Mutations in a nanobody designed against a bacterial mRNA interferase

The target, an mRNA interferase: MTVGKPFRGVVVEVGFDPVVGHEQGKSRPCIVVQNDIGNRFSSTTIVVPLTDASHIKKPFPVYVLIRKGDGGLKKDSYALCDQVRVVDQQRFRGVYGTLAPANMSAVDQALRVSLGL

The starting nanobody, numbered sequentially along its chain: DVQLQESGGGLVQAGGSLRLSCAASGSIDDFLLLGWWRQAPGKEREFVARILFARIIKLADSVKGRFTISIDSAENTLALQMNRLKPEDTAVYYCFAKDDGDYWGQGTQVTVSS

Here is the predicted structure of the unmutated complex.
């Protein structure tokens, strides 16, 4: 196994650098969605951010609900599959766990919809 | 089940060095996160150092420049090299490993005397 590397389906805490100055960067949980060849050989990866489900009143169809506990998440969260981002792997601040296959399949479908595939 | 065992603690004079090791019952390379936390008497357990995905290192500000965290795959151990030790570094040091579960060692005492 490719142990010690980020892999597709792992949930990580990602830091977003502050604007210029000494502000503390904000972070949030994200799902790694880049393929594992990319994860192994690139300094970057591709993620989908997660947000607290209680903050979403009218979820878009491409928001995937991930229940508390799955992927190590501490609260019910939506995966915002229309907000795909590239991030440098050095921005990883922590790790939550691995999504269950069923939830990762739902994310895959939401990504296909979001990207017109 | 994962077993973690720390070693290398002891009594050292201020300015001295110690090297802590943490042996794992499974392959050390299999964890998503490995690290060291410490707890002084009457205080909360605090972060010292960790490695994510065997390569993304973070150190607490209080130990930067003095401590180094590393993985020795050949010995199957996580190490903490502690240099220029201060009395404030006195604590029980705990090894931590995470995959989908969290695992703590039993701790090793480090005492820094002036």
């Amino acid at each position: 196994m490719t142990v010690g590397k980020p892999f597709r389906g792992v949930v990580v805490e990602v830091g977003f650098d502050p604007v210029v100055g000494h502000e503390q960067g904000k972070s949030r949980p994200c799902i790694v969605v880049q393929n594992d060849i990319g994860n192994r050989f690139s300094s970057t990866t591709i993620v989908v951010p997660l947000t607290d489900a209680s903050h979403i009143k009218k979820p878009f169809p491409v928001y995937v609900l991930i229940r508390k506990g799955d992927g190590g998440l501490k609260k019910d969260s939506y995966a915002l599959c229309d907000q795909v981002r590239v991030v440098d792997q050095q921005r990883f601040r922590g790790v939550y766990g691995t999504l269950a296959p069923a939830n990762m399949s739902a994310v895959d479908q939401a990504l296909r919809v979001s990207l017109g595939l | 089940d994962v077993q973690l065992q720390e070693s290398g603690g002891g009594l050292v004079q201020a300015g001295g060095s110690l090297r802590l090791s943490c042996a794992a019952s499974g392959s050390i390379d299999d964890f998503l996160l490995l690290g060291w936390w410490r707890q002084a008497p009457g205080k909360e357990r605090e972060f010292v150092a960790r490695i994510l995905f065997a390569r993304i290192i973070k150190l607490a500000d209080s130990v930067k420049g003095r401590f180094t965290i590393s993985i020795d795959s050949a010995e199957n151990t996580l190490a903490l090299q502690m240099n220029r030790l201060k009395p404030e570094d006195t604590a029980v040091y705990y090894c931590f490993a995470k995959d989908d579960g969290d695992y703590w060692g039993q701790g090793t005492q480090v005492t820094v005397s002036s």

All structures and binding effects described here are computed, not observed.

1. The first variant changes binder Arg50 to Gln in CDR2, where arginine hydrogen-bonds to the backbone of target Arg93. The modelled interface binds better, and this variant becomes the incumbent. Glutamine keeps the bond, and removing a positive charge near a target arginine may help, although these contacts do not establish a cause.

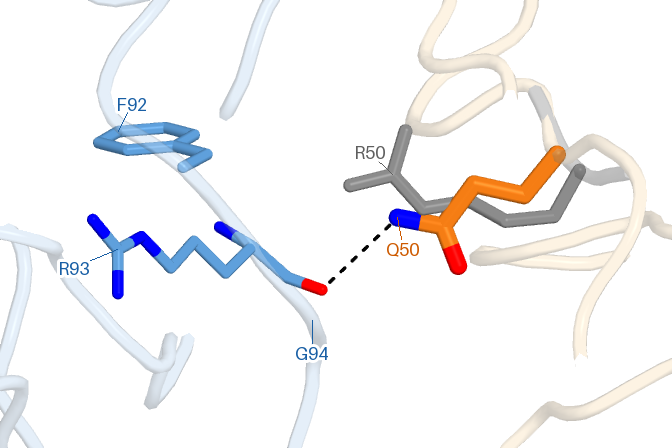
Arg50 to Gln beside target Phe92, Arg93 and Gly94, with the old side chain gray, the new one orange and target residues blue. The close-ups each come from a single predicted structure, whose polar contacts are dashed; the text follows the consensus of the predictions, so the two can differ.

2. Asp30 to Gly and Leu33 to Phe in CDR1 accompany Asp100 to Asn in CDR3. The original residues respectively graze target Met1, rest against Val95 and hydrogen-bond to the Thr98 backbone. Predicted binding deteriorates sharply, so the incumbent stays. Gly30 has no stable partner, Phe33 meets target Gly94 instead, and Asn100 lacks the bond. Any of these could be responsible.

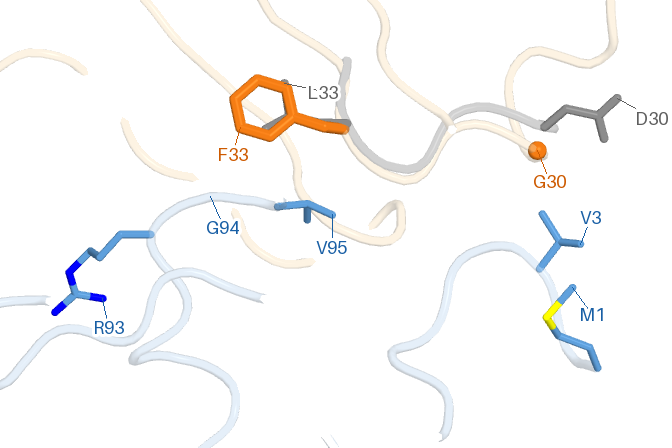
Leu33 to Phe and Asp30 to Gly near target Met1, Gly94 and Val95.

3. Asp29 to Leu alters a CDR1 residue that brushes target Met1, while Gln50 to Lys replaces the partner of the Arg93 backbone. The pair improves predicted binding and is carried forward. Leu29 lightly touches target Val3, Lys50 keeps the backbone bond, and binder Leu52 regains contact with target Phe92 and Val95. Positive charge is evidently tolerable at position 50, but neither mutation can be credited alone.

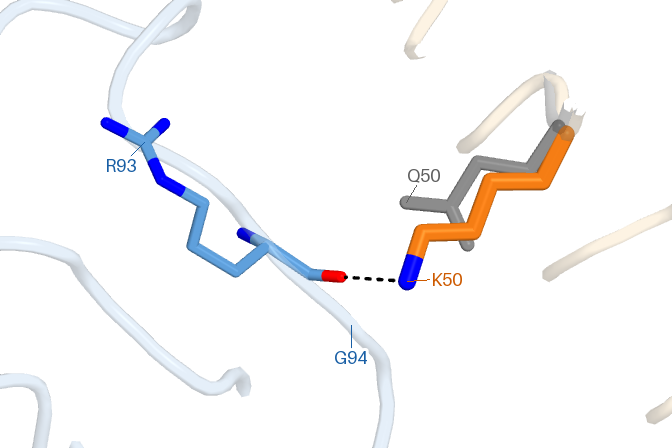
Gln50 to Lys beside target Arg93 and Gly94.

4. Leu33 to Glu replaces a side chain that now only skims target Gly94 and Val95. Computed binding is essentially unaffected, and the incumbent stays. Glu33 hydrogen-bonds to the Val95 backbone, a gain perhaps offset by the cost of taking a charged group out of water.

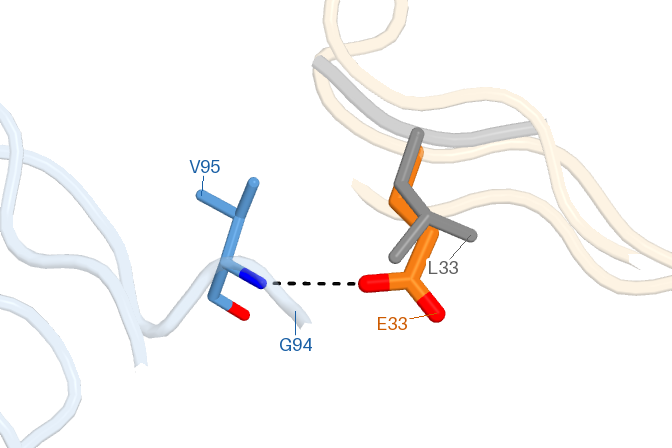
Leu33 to Glu beside target Gly94 and Val95.

5. Arg55 to Lys changes a CDR2 residue that hydrogen-bonds to the backbone of target Asn39. The modelled interface binds no differently, and the mutation is set aside. Lysine lies against target Gly4 and bonds to Gln89, apparently trading one polar partner for another.

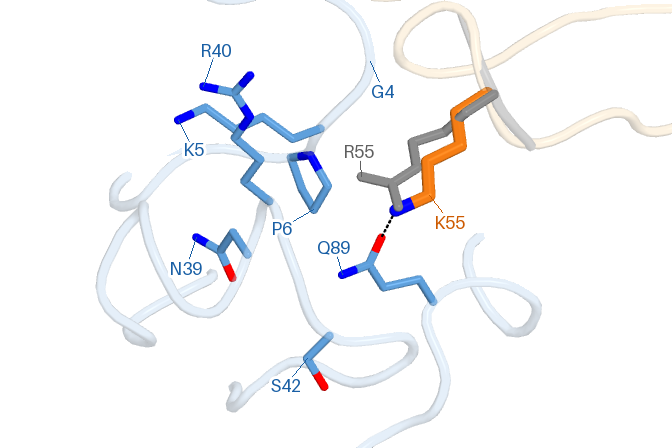
Arg55 to Lys among target Gly4, Asn39 and Gln89.

6. This variant combines Lys50 to Asn, Leu52 to Gly and Asp100 to Ile. Lys50 bonds to the target's Arg93 backbone, Leu52 lies against its Phe92, Gly94 and Val95, and Asp100 grazes its Thr98. Predicted binding deteriorates greatly, leaving the incumbent in place. No reliable binding position emerges. Removing the nonpolar leucine side chain is a plausible cause, though the other mutations may contribute.

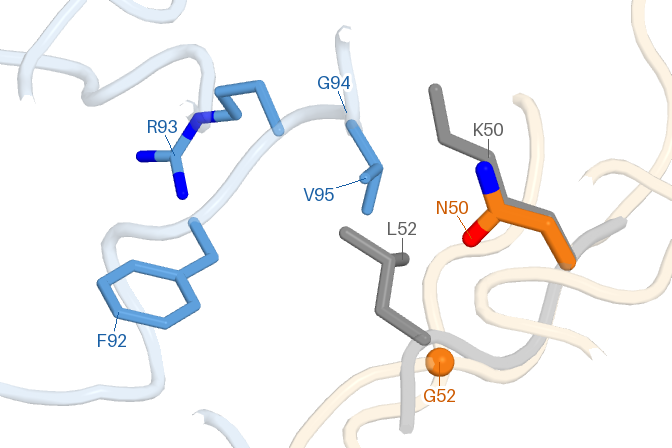
Leu52 to Gly and Lys50 to Asn, overlaid on the incumbent's pose near target Phe92, Arg93, Gly94 and Val95.

7. Leu33 to Val shortens the residue skimming target Gly94 and Val95. This does not appreciably move predicted binding, and it is not retained. Valine settles against target Val95, and binder Lys58 gains a bond to the target's Phe92 backbone. Position 33 seems to accept quite different chemistries.

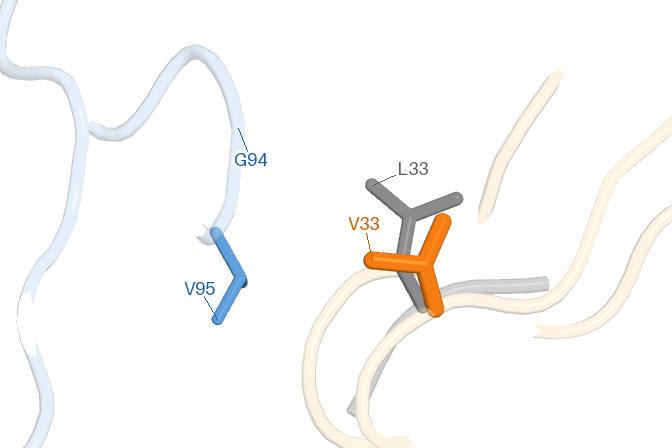
Leu33 to Val beside target Gly94 and Val95.

8. Leu32 to Thr is paired with Phe53 to Leu. In CDR1, Leu32 contacts target Phe7 and Val95; in CDR2, Phe53 spans target Lys5, Pro6, Val10, Val12, Phe92 and Val95. Computed binding suffers badly, and the incumbent stays. Thr32 retains only Val95, while Leu53 meets Phe7, Phe92 and Val95. Shrinking both residues together may leave this hydrophobic patch poorly covered.

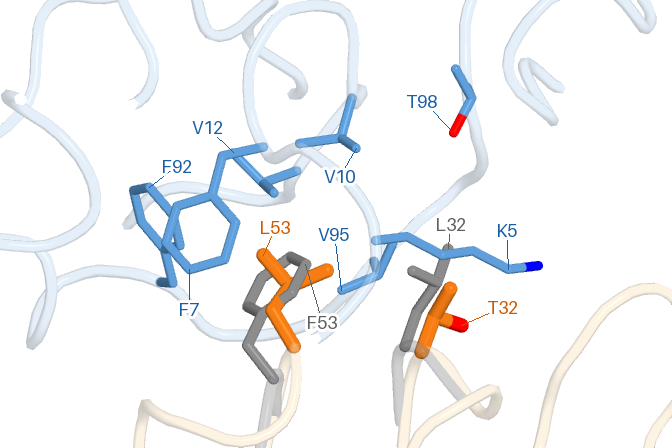
Phe53 to Leu and Leu32 to Thr near target Phe7, Val10, Phe92 and Val95.

9. Phe53 to Met alone removes the ring from that patch. The modelled interface binds about as well as before, so the incumbent remains. Methionine reaches target Phe7, Val10, Val12 and Phe92, suggesting that a flexible nonpolar chain can stand in for an aromatic one.

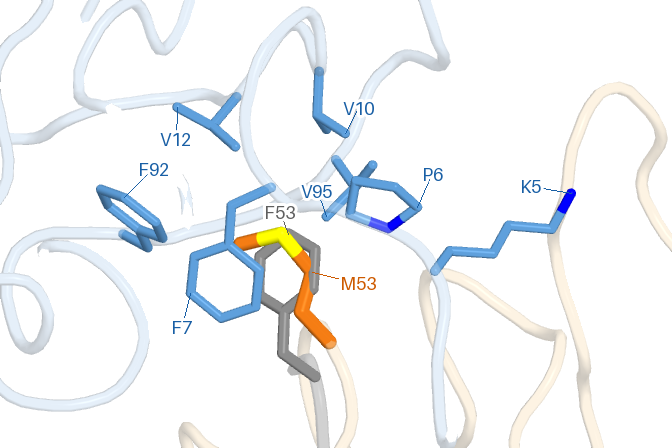
Phe53 to Met among target Phe7, Val10, Val12 and Phe92.

10. Leu33 to Tyr and Phe53 to Tyr alter the light contact with target Gly94 and Val95 and the broad one around Val10 and Phe92. Predicted binding deteriorates severely, and neither mutation is kept. The binder cannot be placed with confidence. Bulk at position 33 or a buried hydroxyl at position 53 could explain this.

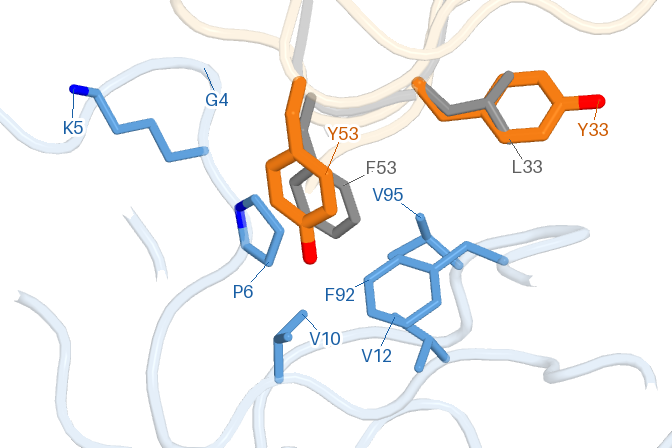
Phe53 to Tyr and Leu33 to Tyr, overlaid on the incumbent's pose near target Val10, Phe92 and Val95.

11. Phe53 to Lys introduces a charge where the ring meets target Val10, Val12 and Phe92. It greatly impairs predicted binding and is discarded. No dependable complex results, probably because the charge is costly to bury among nonpolar residues and would sit near target Lys5.

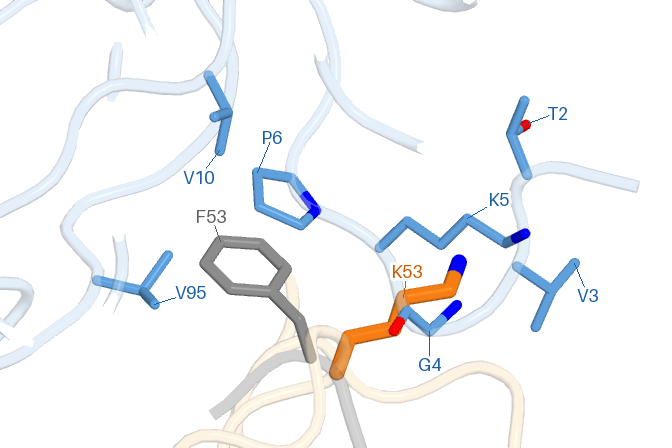
Phe53 to Lys, overlaid on the incumbent's pose near target Lys5, Pro6, Val10 and Val95.

12. Asp100 to Phe replaces the CDR3 residue that grazes target Thr98. Computed binding suffers heavily, and the incumbent stays. Phenylalanine touches Thr98 just as faintly, so the contacts do not explain the loss.

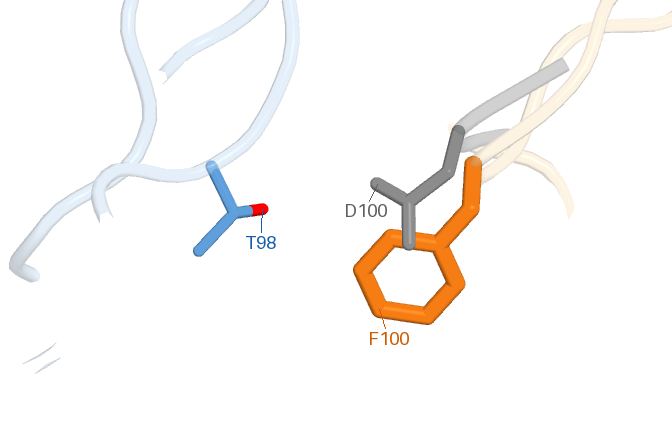
Asp100 to Phe beside target Thr98.

13. Leu33 to Glu, Phe53 to Leu and Arg55 to Lys now appear together. The outgoing residues respectively skim target Gly94 and Val95, cover the patch around Val10 and Phe92, and bond to the Asn39 backbone. The modelled interface binds better, and this variant becomes the incumbent. Glu33 remains peripheral, while Leu53 contacts target Phe7, Val10, Phe92 and Val95. Lys55 lies against target Phe7 and hydrogen-bonds to Gln89 and the backbones of Asn39, Arg40 and Ser42. Neither Glu33 nor Lys55 helps alone, so the gain may be cooperative, with the smaller Leu53 perhaps letting lysine settle into its polar site.

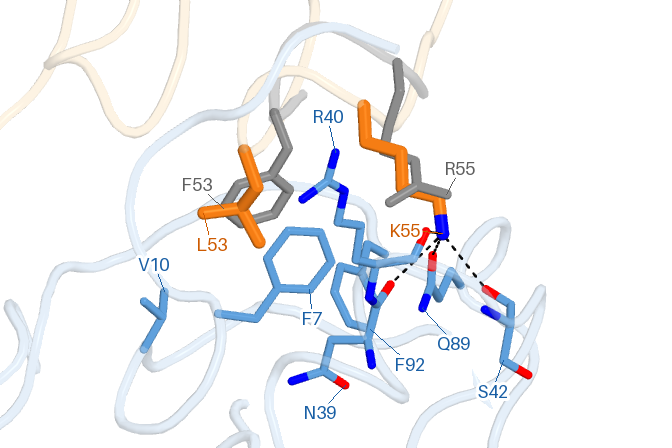
Phe53 to Leu and Arg55 to Lys among target Phe7, Val10, Asn39, Arg40, Ser42, Gln89 and Phe92.

14. Lys55 to Gly removes the side chain from that polar site, and Lys58 to Thr shortens a CDR2 residue bonded to the backbones of target Gln90 and Phe92. Predicted binding deteriorates steeply, so the incumbent stays. The binder's position becomes uncertain, plausibly because neither replacement can reach the backbone oxygens available to lysine.

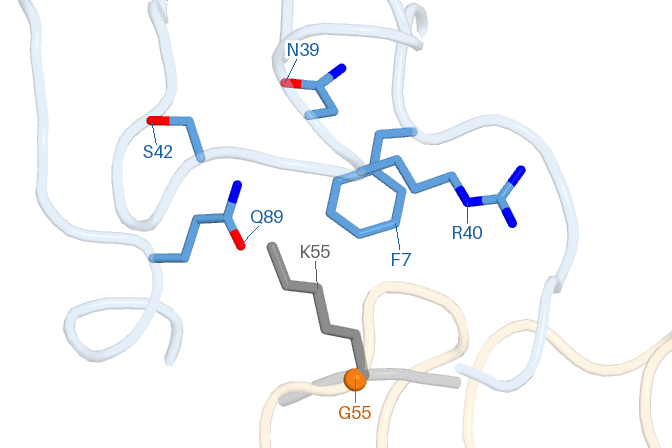
Lys55 to Gly, overlaid on the incumbent's pose near target Asn39, Arg40, Ser42 and Gln89.

15. Lys50 to Arg, Leu53 to Ile and Ile56 to Glu all fall in CDR2. Lys50 bonds to the target's Arg93 backbone, Leu53 occupies its hydrophobic patch, and Ile56 rests against its Gln89, Gln90 and Phe92. The combination strongly impairs predicted binding and is dropped. It yields no trustworthy arrangement. Charge beside Phe92 is one suspect, but the altered shapes at positions 50 and 53 may also matter.

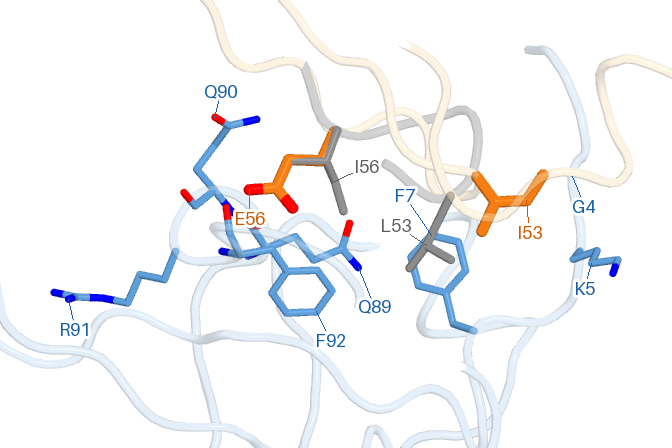
Leu53 to Ile and Ile56 to Glu, overlaid on the incumbent's pose near target Phe7, Gln89, Gln90 and Phe92.

16. Leu52 to Asn changes the residue against target Phe92 and Gly94, and Ile56 to Leu the one against Gln89, Gln90 and Phe92. Computed binding suffers greatly, and the incumbent stands. The complex cannot be modelled with confidence. A polar amide probably suits this nonpolar contact poorly, although different branching at position 56 may share the blame.

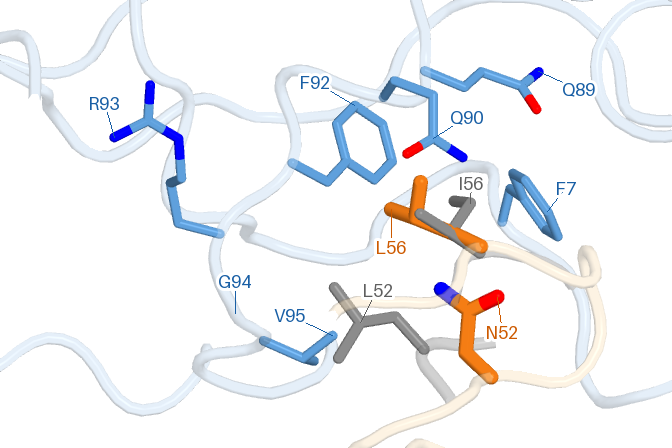
Ile56 to Leu and Leu52 to Asn, overlaid on the incumbent's pose near target Gln89, Gln90, Phe92 and Gly94.

The best design overall is variant 13, which differs from the start by Asp29 to Leu, Leu33 to Glu, Arg50 to Lys, Phe53 to Leu and Arg55 to Lys. Its interface is confidently modelled, and its predicted binding is far better than that of the starting nanobody.

Its sequence is: DVQLQESGGGLVQAGGSLRLSCAASGSILDFLELGWWRQAPGKEREFVAKILLAKIIKLADSVKGRFTISIDSAENTLALQMNRLKPEDTAVYYCFAKDDGDYWGQGTQVTVSS

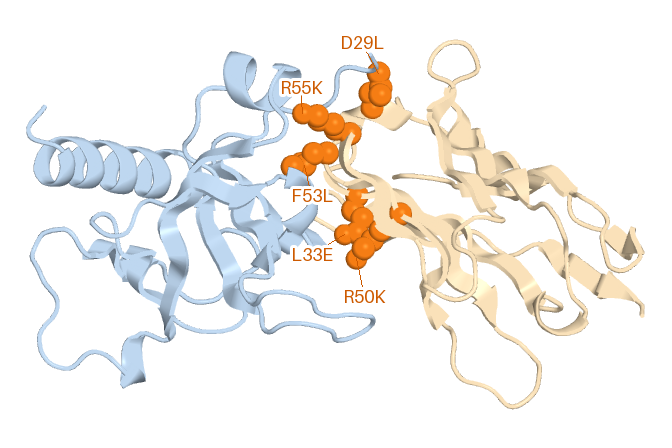
The final complex, with the target pale blue, the binder pale orange and side chains that differ from the start as orange spheres.

Against this target, the predictions favor nonpolar side chains over the surface formed by Phe7, Val10, Phe92, Gly94 and Val95. Binder Leu32, Leu52, Leu53 and Ile56 supply them, and position 53 also accommodates phenylalanine or methionine. Around this core, the predictions favor long hydrogen-bond donors directed at the target backbone: Lys50 to Arg93, Lys55 to Asn39, Arg40 and Ser42, and Lys58 to Gln90 and Phe92. At the edges, binder Leu29 meets target Thr2 and Val3, the backbone of binder Asp30 bonds to target Lys5, and binder Lys98 lies against target Val95 and Tyr96.

The clearest changes to avoid are lysine at binder position 53 and phenylalanine at 100, where every variant lacking aspartate fares much worse in the predictions. Evidence from combined mutations also cautions against small or polar residues at 32 and 52, aromatic rings at 33, replacing Ile56, and shortening Lys55 and Lys58.